Designing a minibinder against Spindlin-1-like

This site on Spindlin-1-like combines strand backbone available for hydrogen bonding with aromatic, aliphatic and charged side chains. The chemical problem is to fit all of these with one small fold, replacing the water displaced from polar groups with suitable partners. The structures here are computed, so read every effect on binding as a prediction, not a measurement.

Target sequence: MMSKKRGRKRSSGELSDTLTPDPNSIVGVRIQHNWRERGNQSKWKGTVLDRLSVNPSLFMVKYDGFDCVYGIELFKDERVSNLQVLSESVVNNKIRIPPEAEELVGKAVEHLFEKEDGEKNEWRGMVLSRAPIMTNWYYITYEKDPVLYMYQLWDDYADGDLRILPEAGNLCLTKGD

Starting binder, 71 residues: MSALDRFIEYLMRNADEIQYRAKKAINGDDDDDDDDDDHGTMFRLMEDYNNDLRRKLGARKSPKIVFFIIR

Here is the predicted structure of the unmutated complex.
């Protein structure tokens, strides 16, 4: 009788899906959780990119399959359940950081976008900060749409789609006063 | 306090205005009895806003809009 040997994958010492998430150590960690919406539940996987110092209940999450970044109260929002750690750390030291990385923070830029008809339009923006875990990402806002964006700005620079202006940018906090 | 922190405080103080602008950008000026219940979370509204922005700016690179989901 001939025995058949199967290949075997190593999995000993792997993190358990039942690890309790800790808000003090979840930045840079892959997570999954359920999301309840109008009686329906769905499962979401993502990476925790940041925790906001000005509102520490908010965590910035990039979900798999979604283009936006969401600031969500992972530990307080009742629509979030079964929050689990999928891996302990997303190591960001593999990302090549150019020597000029800190020089971008605080600068005004012109960011080139191309419309469907081929017309190009430059959006003037201000680089607000560099992201802590995905350090090739930057927080940025624009005069033409003054909400919060995140971009991998050096990729756009390499494509010729970003021009760094010689003067420091001003944060436009429009208050109407 | 950093420039990012000041800007986030601005966004949080003006969250209703920002949501209104996002709805207007998706729906235009049509203020029909809308489907707030189907867009009852900011999550879906913000993805629709981002998709609309991508169409207007071109698909070459998507902007990564940051949205705050707060009850």
């Amino acid at each position: 009788m001939m025995s058949k040997k199967r290949g075997r994958k190593r999995s000993s010492g792997e993190l358990s899906d039942t690890l309790t998430p800790d808000p003090n150590s979840i930045v840079g960690v892959r997570i999954q959780h359920n999301w309840r919406e109008r009686g329906n539940q769905s499962k979401w996987k993502g990476t925790v990119l940041d925790r906001l110092s000005v509102n520490p209940s908010l965590f910035m999450v990039k979900y798999d399959g979604f283009d936006c970044v969401y600031g969500i109260e992972l530990f307080k929002d009742e629509r979030v359940s079964n929050l689990q750690v999928l891996s302990e750390s997303v190591v960001n030291n593999k990302i090549r950081i150019p020597p000029e990385a800190e020089e971008l923070v605080g600068k005004a830029v012109e960011h080139l976008f191309e419309k469907e008809d081929g017309e190009k339009n430059e959006w003037r923006g201000m680089v607000l900060s560099r992201a802590p875990i995905m350090t090739n990402w930057y927080y940025i806002t624009y005069e033409k749409d003054p909400v919060l964006y995140m971009y991998q700005l050096w990729d756009d620079y390499a494509d010729g789609d970003l021009r760094i202006l010689p003067e420091a940018g001003n944060l436009c906090l429009t208050k109407g006063d | 306090m950093s420039a990012l922190d000041r800007f986030i405080e601005y966004l949080m103080r003006n969250a209703d205005e920002i949501q209104y602008r996002a709805k207007k950008a998706i729906n235009g000026d049509d203020d029909d009895d809308d489907d707030d219940d189907d867009h009852g979370t900011m999550f879906r509204l913000m993805e629709d806003y981002n998709n609309d922005l991508r169409r207007k700016l071109g698909a070459r690179k998507s902007p990564k809009i940051v949205f705050f989901i707060i009850r």

The binder's first helix lies against target residues including V54, L128 and L148, and its second against target W44, F66 and Y70. A strand near its C terminus pairs with the target backbone at V69, G71, L148 and M150. Each round mutates the reference, the best binder so far, and is compared with it. Mutations always refer to the binder.

Round 1 tries K61P+P63L, and predicted binding is weaker. In the loop before the strand, binder K61 forms salt bridges with target D156 and D159, while binder P63 rests on target Y149 and Y151. The variant cannot be placed reliably, so its contacts are unknown. Losing the charge or moving the rigid proline could each be responsible.

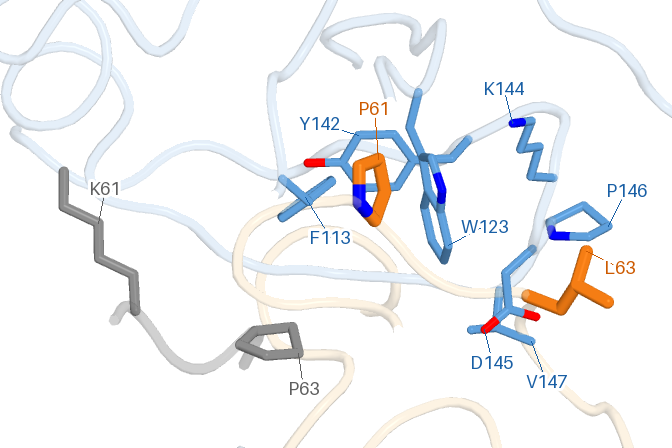
K61P+P63L overlaid on the reference pose, with old side chains gray, new ones orange, and target residues including F113, W123 and D145 blue. The close-ups each come from a single predicted structure, whose polar contacts are dashed; the description keeps to bonds found in a majority of the models.

In round 2, D36E leaves predicted binding about the same. This residue, in the loop between the helices, only grazes target R38, and the longer glutamate finds no lasting partner. Keeping the charge at such a peripheral position seems to matter little. The reference stays.

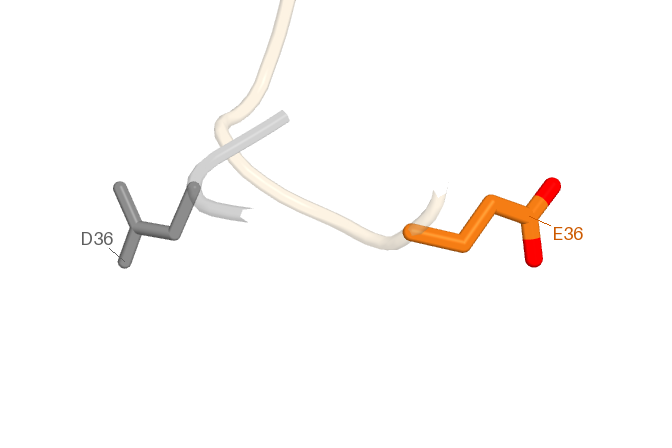
D36E, with the old binder overlaid on the new pose and no target residue near enough to draw.

Round 3 brings F7D+P63E and much weaker predicted binding. Binder F7, in the first helix, sits in a largely nonpolar patch that includes target L128, P146, V147 and L148. No dependable pose emerges for the variant. Burying a carboxylate there would probably be costly, but the proline against target Y149 and Y151 is also replaced, so the blame cannot be divided.

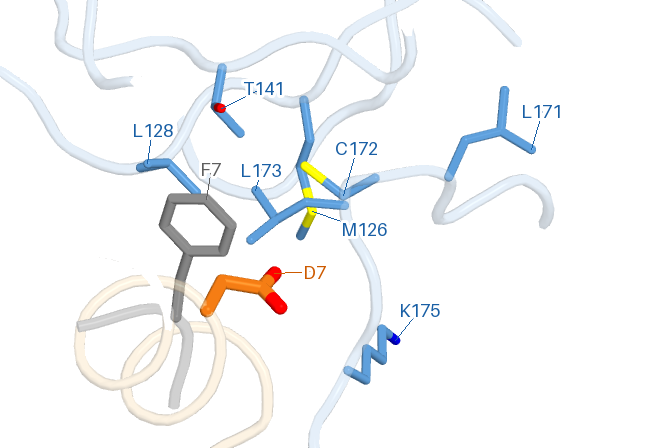
F7D with target residues including M126, L128, T141, L171 and L173.

With D37W+F43E in round 4, predicted binding is much weaker. Binder loop residue D37 has no regular partner, whereas binder F43, in the second helix, nestles among target W44, Y63 and Y70. The variant's placement is uncertain. Exchanging a ring for a charge in this aromatic cluster is the likelier cause, though the new tryptophan may contribute.

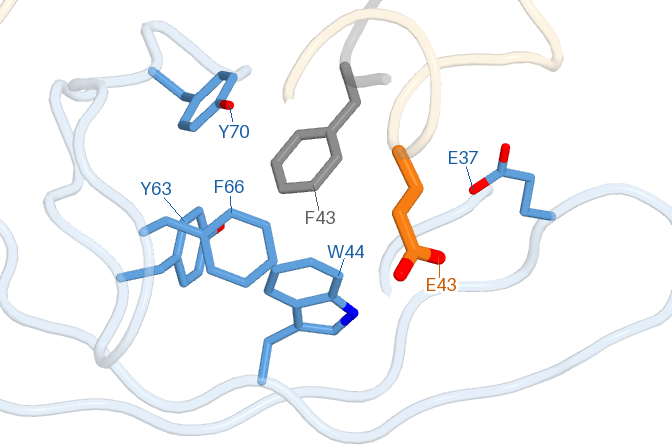
F43E overlaid on the reference pose, with target E37, W44, Y63, F66 and Y70.

Round 5 tests V66M, and predicted binding is essentially unchanged. The strand's valine fits against target M60, V69 and L148 through M150, with a backbone hydrogen bond to L148. Methionine only brushes V69, L148 and Y149. Gains elsewhere, including a salt bridge from binder R55 to target E116, may compensate. The mutation is not kept.

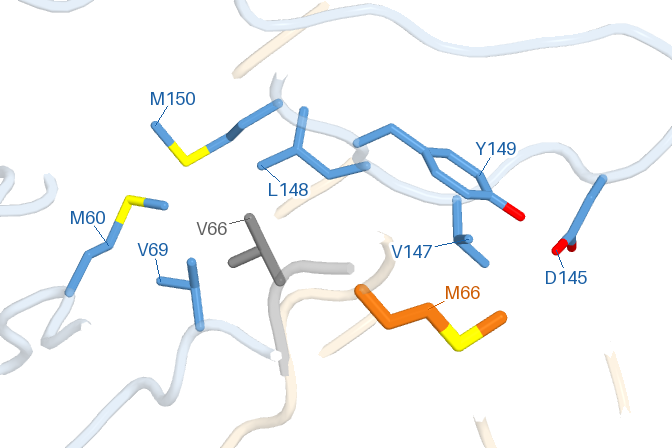
V66M with target residues including M60, V69, L148, Y149 and M150.

S62P+K64R, in round 6, makes no real difference to predicted binding. Just before the strand, the proline leans on target D67 more fully than serine does. Arginine retains lysine's backbone bond to target M150, but trades the salt bridge with D67 for a hydrogen bond to its backbone and approaches the positive target K62. These changes seem to cancel, and the reference stands.

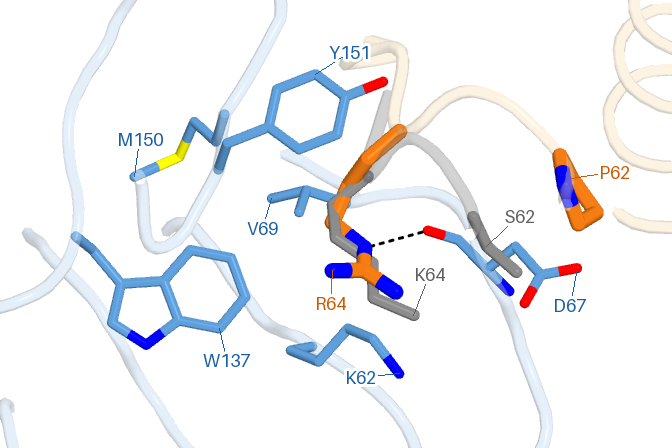
S62P+K64R with target K62, D67, V69, W137, M150 and Y151.

Round 7 introduces E47R, which gives weaker predicted binding. From the second helix, the glutamate lies against target F66 and C68 and hydrogen bonds to target Y70. Arginine makes only glancing contact with Y70. A long, positive hydrogen-bond donor appears to suit this spot less well than a smaller, acidic acceptor.

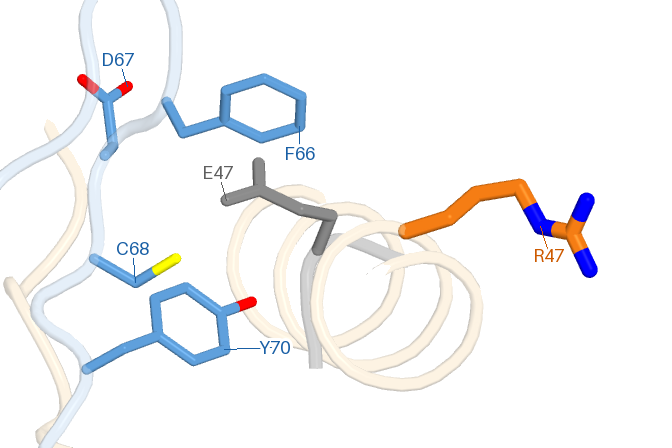
E47R with target F66, D67, C68 and Y70.

Round 8 tries F68Y, and predicted binding is stronger. This strand phenylalanine faces target L52, L58, M60 and L148. The tyrosine instead lies on target C68 and Y70 and pairs with the backbone of target V69 and G71, taking over the role of binder F67. The strand has slipped by one residue: binder I65 inherits the backbone bond to target M150, and binder I70 moves beside target W35. Binder F43 also gains contact with target I72.

One possible reason is that the added hydroxyl is poorly suited to the old nonpolar surroundings and favors the new alignment. The benefit may therefore come from the whole rearrangement. F68Y enters the reference.

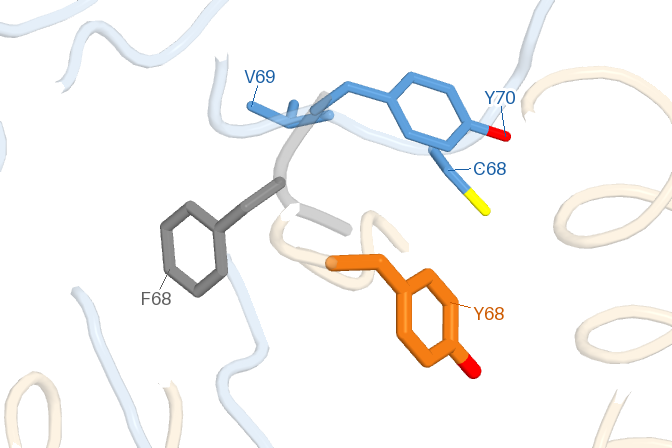
F68Y with target C68, V69 and Y70, the old binder overlaid on the new pose.

For T41S+F43P in round 9, predicted binding is much weaker. Binder F43 now contacts target W35, W44, Y63, F66, Y70 and I72, of which proline keeps only W44. In the preceding loop, serine gives up threonine's contact with W44 and just reaches target E37. Losing the ring probably matters most, and proline may distort the helix, but neither mutation is tested alone.

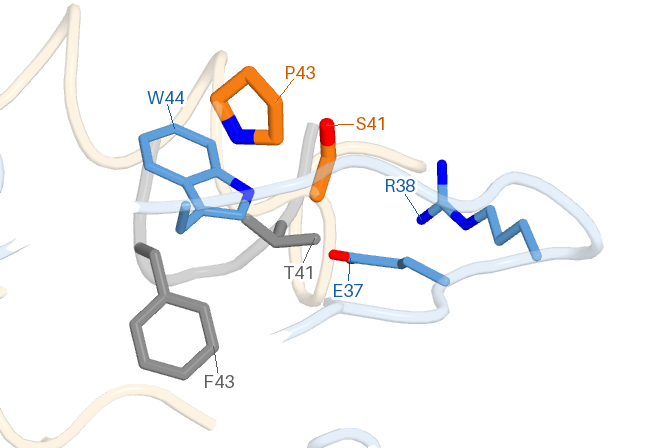
T41S+F43P with target E37, R38 and W44, the old binder overlaid on the new pose.

Round 10 combines D5L+I70F, and the model predicts much weaker binding. Binder D5, in the first helix, hydrogen bonds to target S53. Binder I70, just past the strand, fits against target W35, Y70 and I72. Leucine's side chain cannot hydrogen bond, and phenylalanine may be too bulky, but without a trustworthy pose both explanations are tentative.

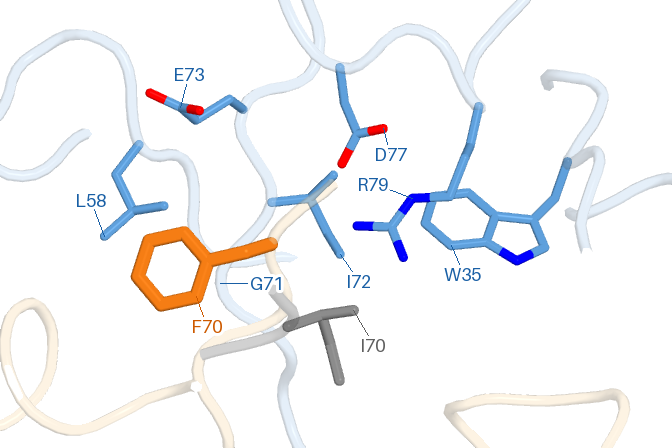
I70F overlaid on the reference pose, with target residues including W35, L58, G71 and I72.

In round 11, L4K makes predicted binding weaker. Early in the first helix, the leucine covers target L128, S129, Y139 and L148. Lysine keeps only Y139 from that set and forms a salt bridge with target D50. The ion pair apparently does not repay the lost nonpolar packing.

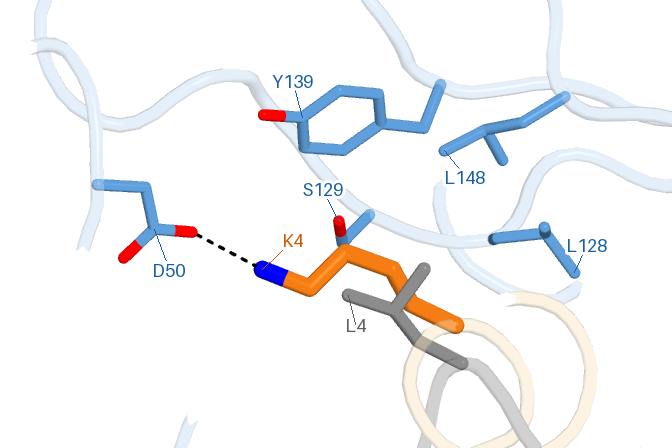
L4K with target D50, L128, S129, Y139 and L148.

Round 12 tests F43Y+Y68R, with much weaker predicted binding as the result. One mutation adds a hydroxyl to the ring lodged among target W35, W44 and Y63. The other puts a flexible cation in place of the strand's ring on target C68 and Y70. Either could upset the fit, and the modeled complex is too uncertain to tell which.

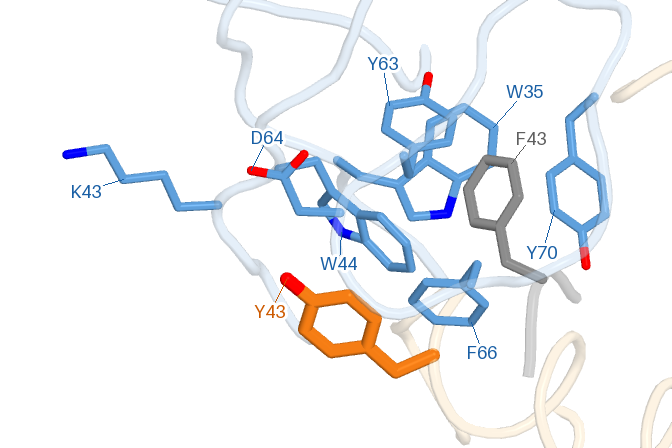
F43Y overlaid on the reference pose, with target residues including W35, W44, Y63, F66 and Y70.

L4I+I70V follows in round 13, and predicted binding is weaker. Isoleucine at binder position 4 holds target L128 and Y139 but loses S129 and L148. Valine at binder position 70 keeps the backbone bond to target G71 but no longer reaches target I72. Both remain hydrophobic, which suggests that shape or reach matters at one or both positions.

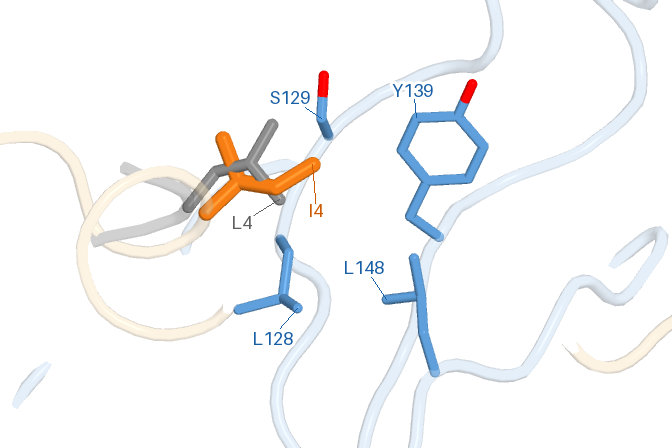
L4I with target L128, S129, Y139 and L148.

Round 14 introduces R60K, which gives stronger predicted binding. In the loop before the strand, the arginine has no persistent target contact, and lysine merely skims target E114 and E116. The charges are complementary, but such faint contacts do not really explain the gain, and binder E47 loses a backbone hydrogen bond to target Y70. R60K joins F68Y in the reference.

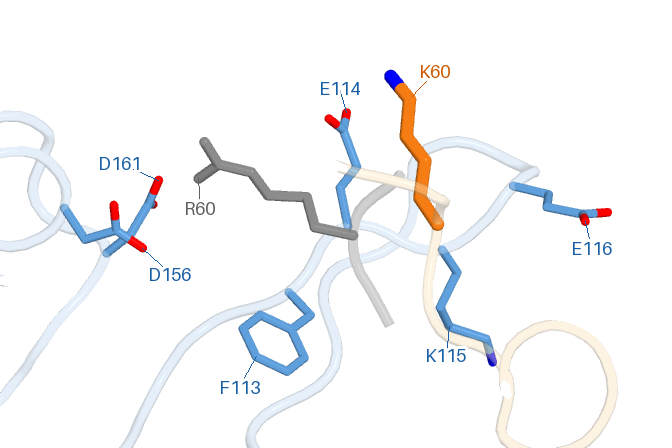
R60K with target residues including F113, E114, K115 and E116.

With A3L+L4K in round 15, predicted binding is much weaker. In the first helix, the new leucine settles on target L128, which alanine hardly reaches. The lysine again pairs with target D50 and abandons L128, S129 and L148. Added bulk next door does not rescue L4K, and the contacts leave unexplained why the loss exceeds that in round 11.

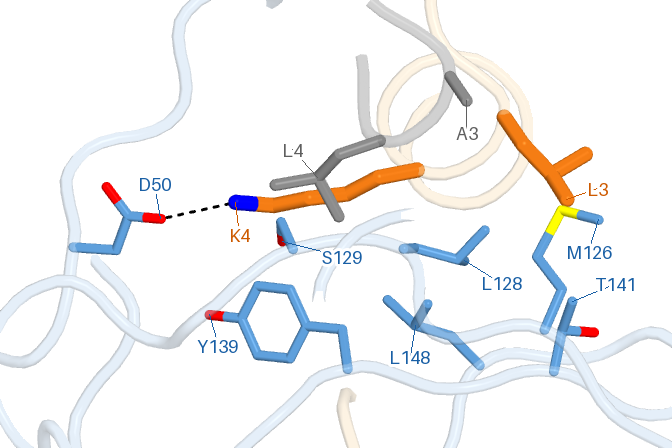
A3L+L4K with target residues including D50, M126, L128, Y139 and L148.

Round 16 combines G40M+I65Y, and the model predicts stronger binding. At the start of the strand, tyrosine preserves isoleucine's contacts with target V69, W137 and M150 and extends to target K62, D67 and M134. The methionine, in the loop between the helices, only grazes target E37 and R38. The broader ring is the likelier contributor, though it is not tested alone. Binder E47 also recovers its bond to target Y70. Both mutations are carried forward.

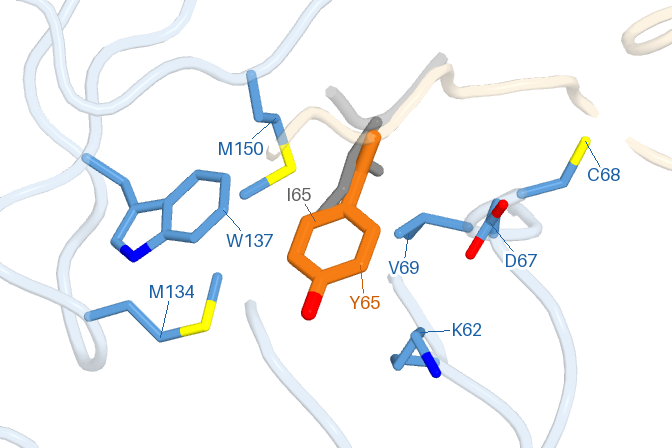
I65Y with target residues including K62, D67, V69, M134, W137 and M150.

In round 17, K23R+E47D leaves predicted binding about level. Binder position 23, in the first helix, has no steady partner with either side chain. Aspartate at binder position 47 keeps the contact with target F66 and the hydrogen bond to the backbone of target D67, but drops those to target C68 and Y70. A shorter acid seems adequate, even near the negative D67. Neither mutation is kept.

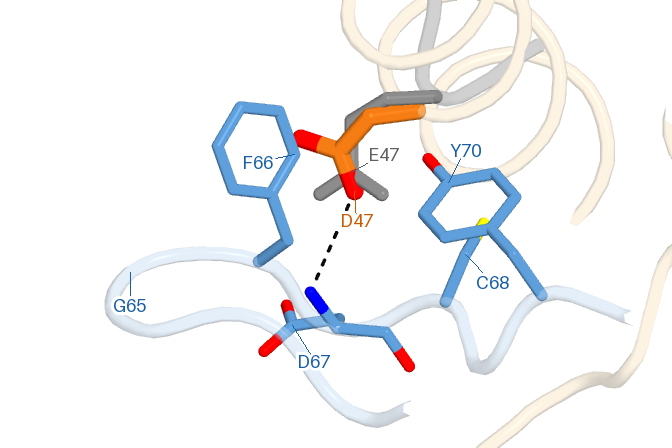
E47D with target G65, F66, D67, C68 and Y70.

The best design overall is the reference from round 16, carrying G40M+R60K+I65Y+F68Y. Its predicted binding is much stronger than that of the starting binder, and its interface is modeled with confidence.

Final binder: MSALDRFIEYLMRNADEIQYRAKKAINGDDDDDDDDDDHMTMFRLMEDYNNDLRRKLGAKKSPKYVFYIIR

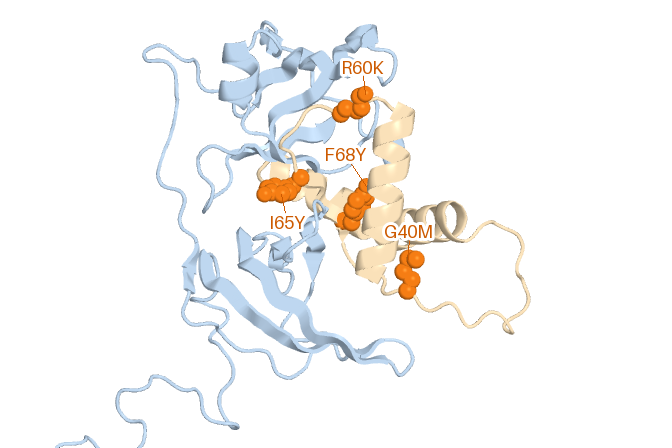
The whole final complex, with the target pale blue, the binder pale orange, and the side chains of G40M+R60K+I65Y+F68Y as orange spheres.

The predictions favor a binder strand that pairs with the backbone of target V69, G71, L148 and M150 while covering the neighboring side chains. In the preferred alignment, binder Y65 spreads over target M134 and W137, binder F67 meets target M60 and L148, and binder Y68 lies on target C68. Just beyond, isoleucine at binder position 70 reaches target W35 and I72.

On the helices, the models favor leucine at binder position 4 and phenylalanine at 7 for the patch around target L128, phenylalanine at 43 for the aromatic cluster around target W44, and an acid of either length at 47. In the binder's loop, lysine is preferred to arginine at 60, for unclear reasons.

The predictions argue against putting charges at the nonpolar anchors, even when a salt bridge results, and against arginine at binder position 47. They also discourage replacing binder F43 or resizing binder I70, although that evidence, like that for binder F7, comes from paired mutations. Even a small strand mutation calls for a fresh look at the whole interface, since one added hydroxyl can change the modeled partners of its neighbors.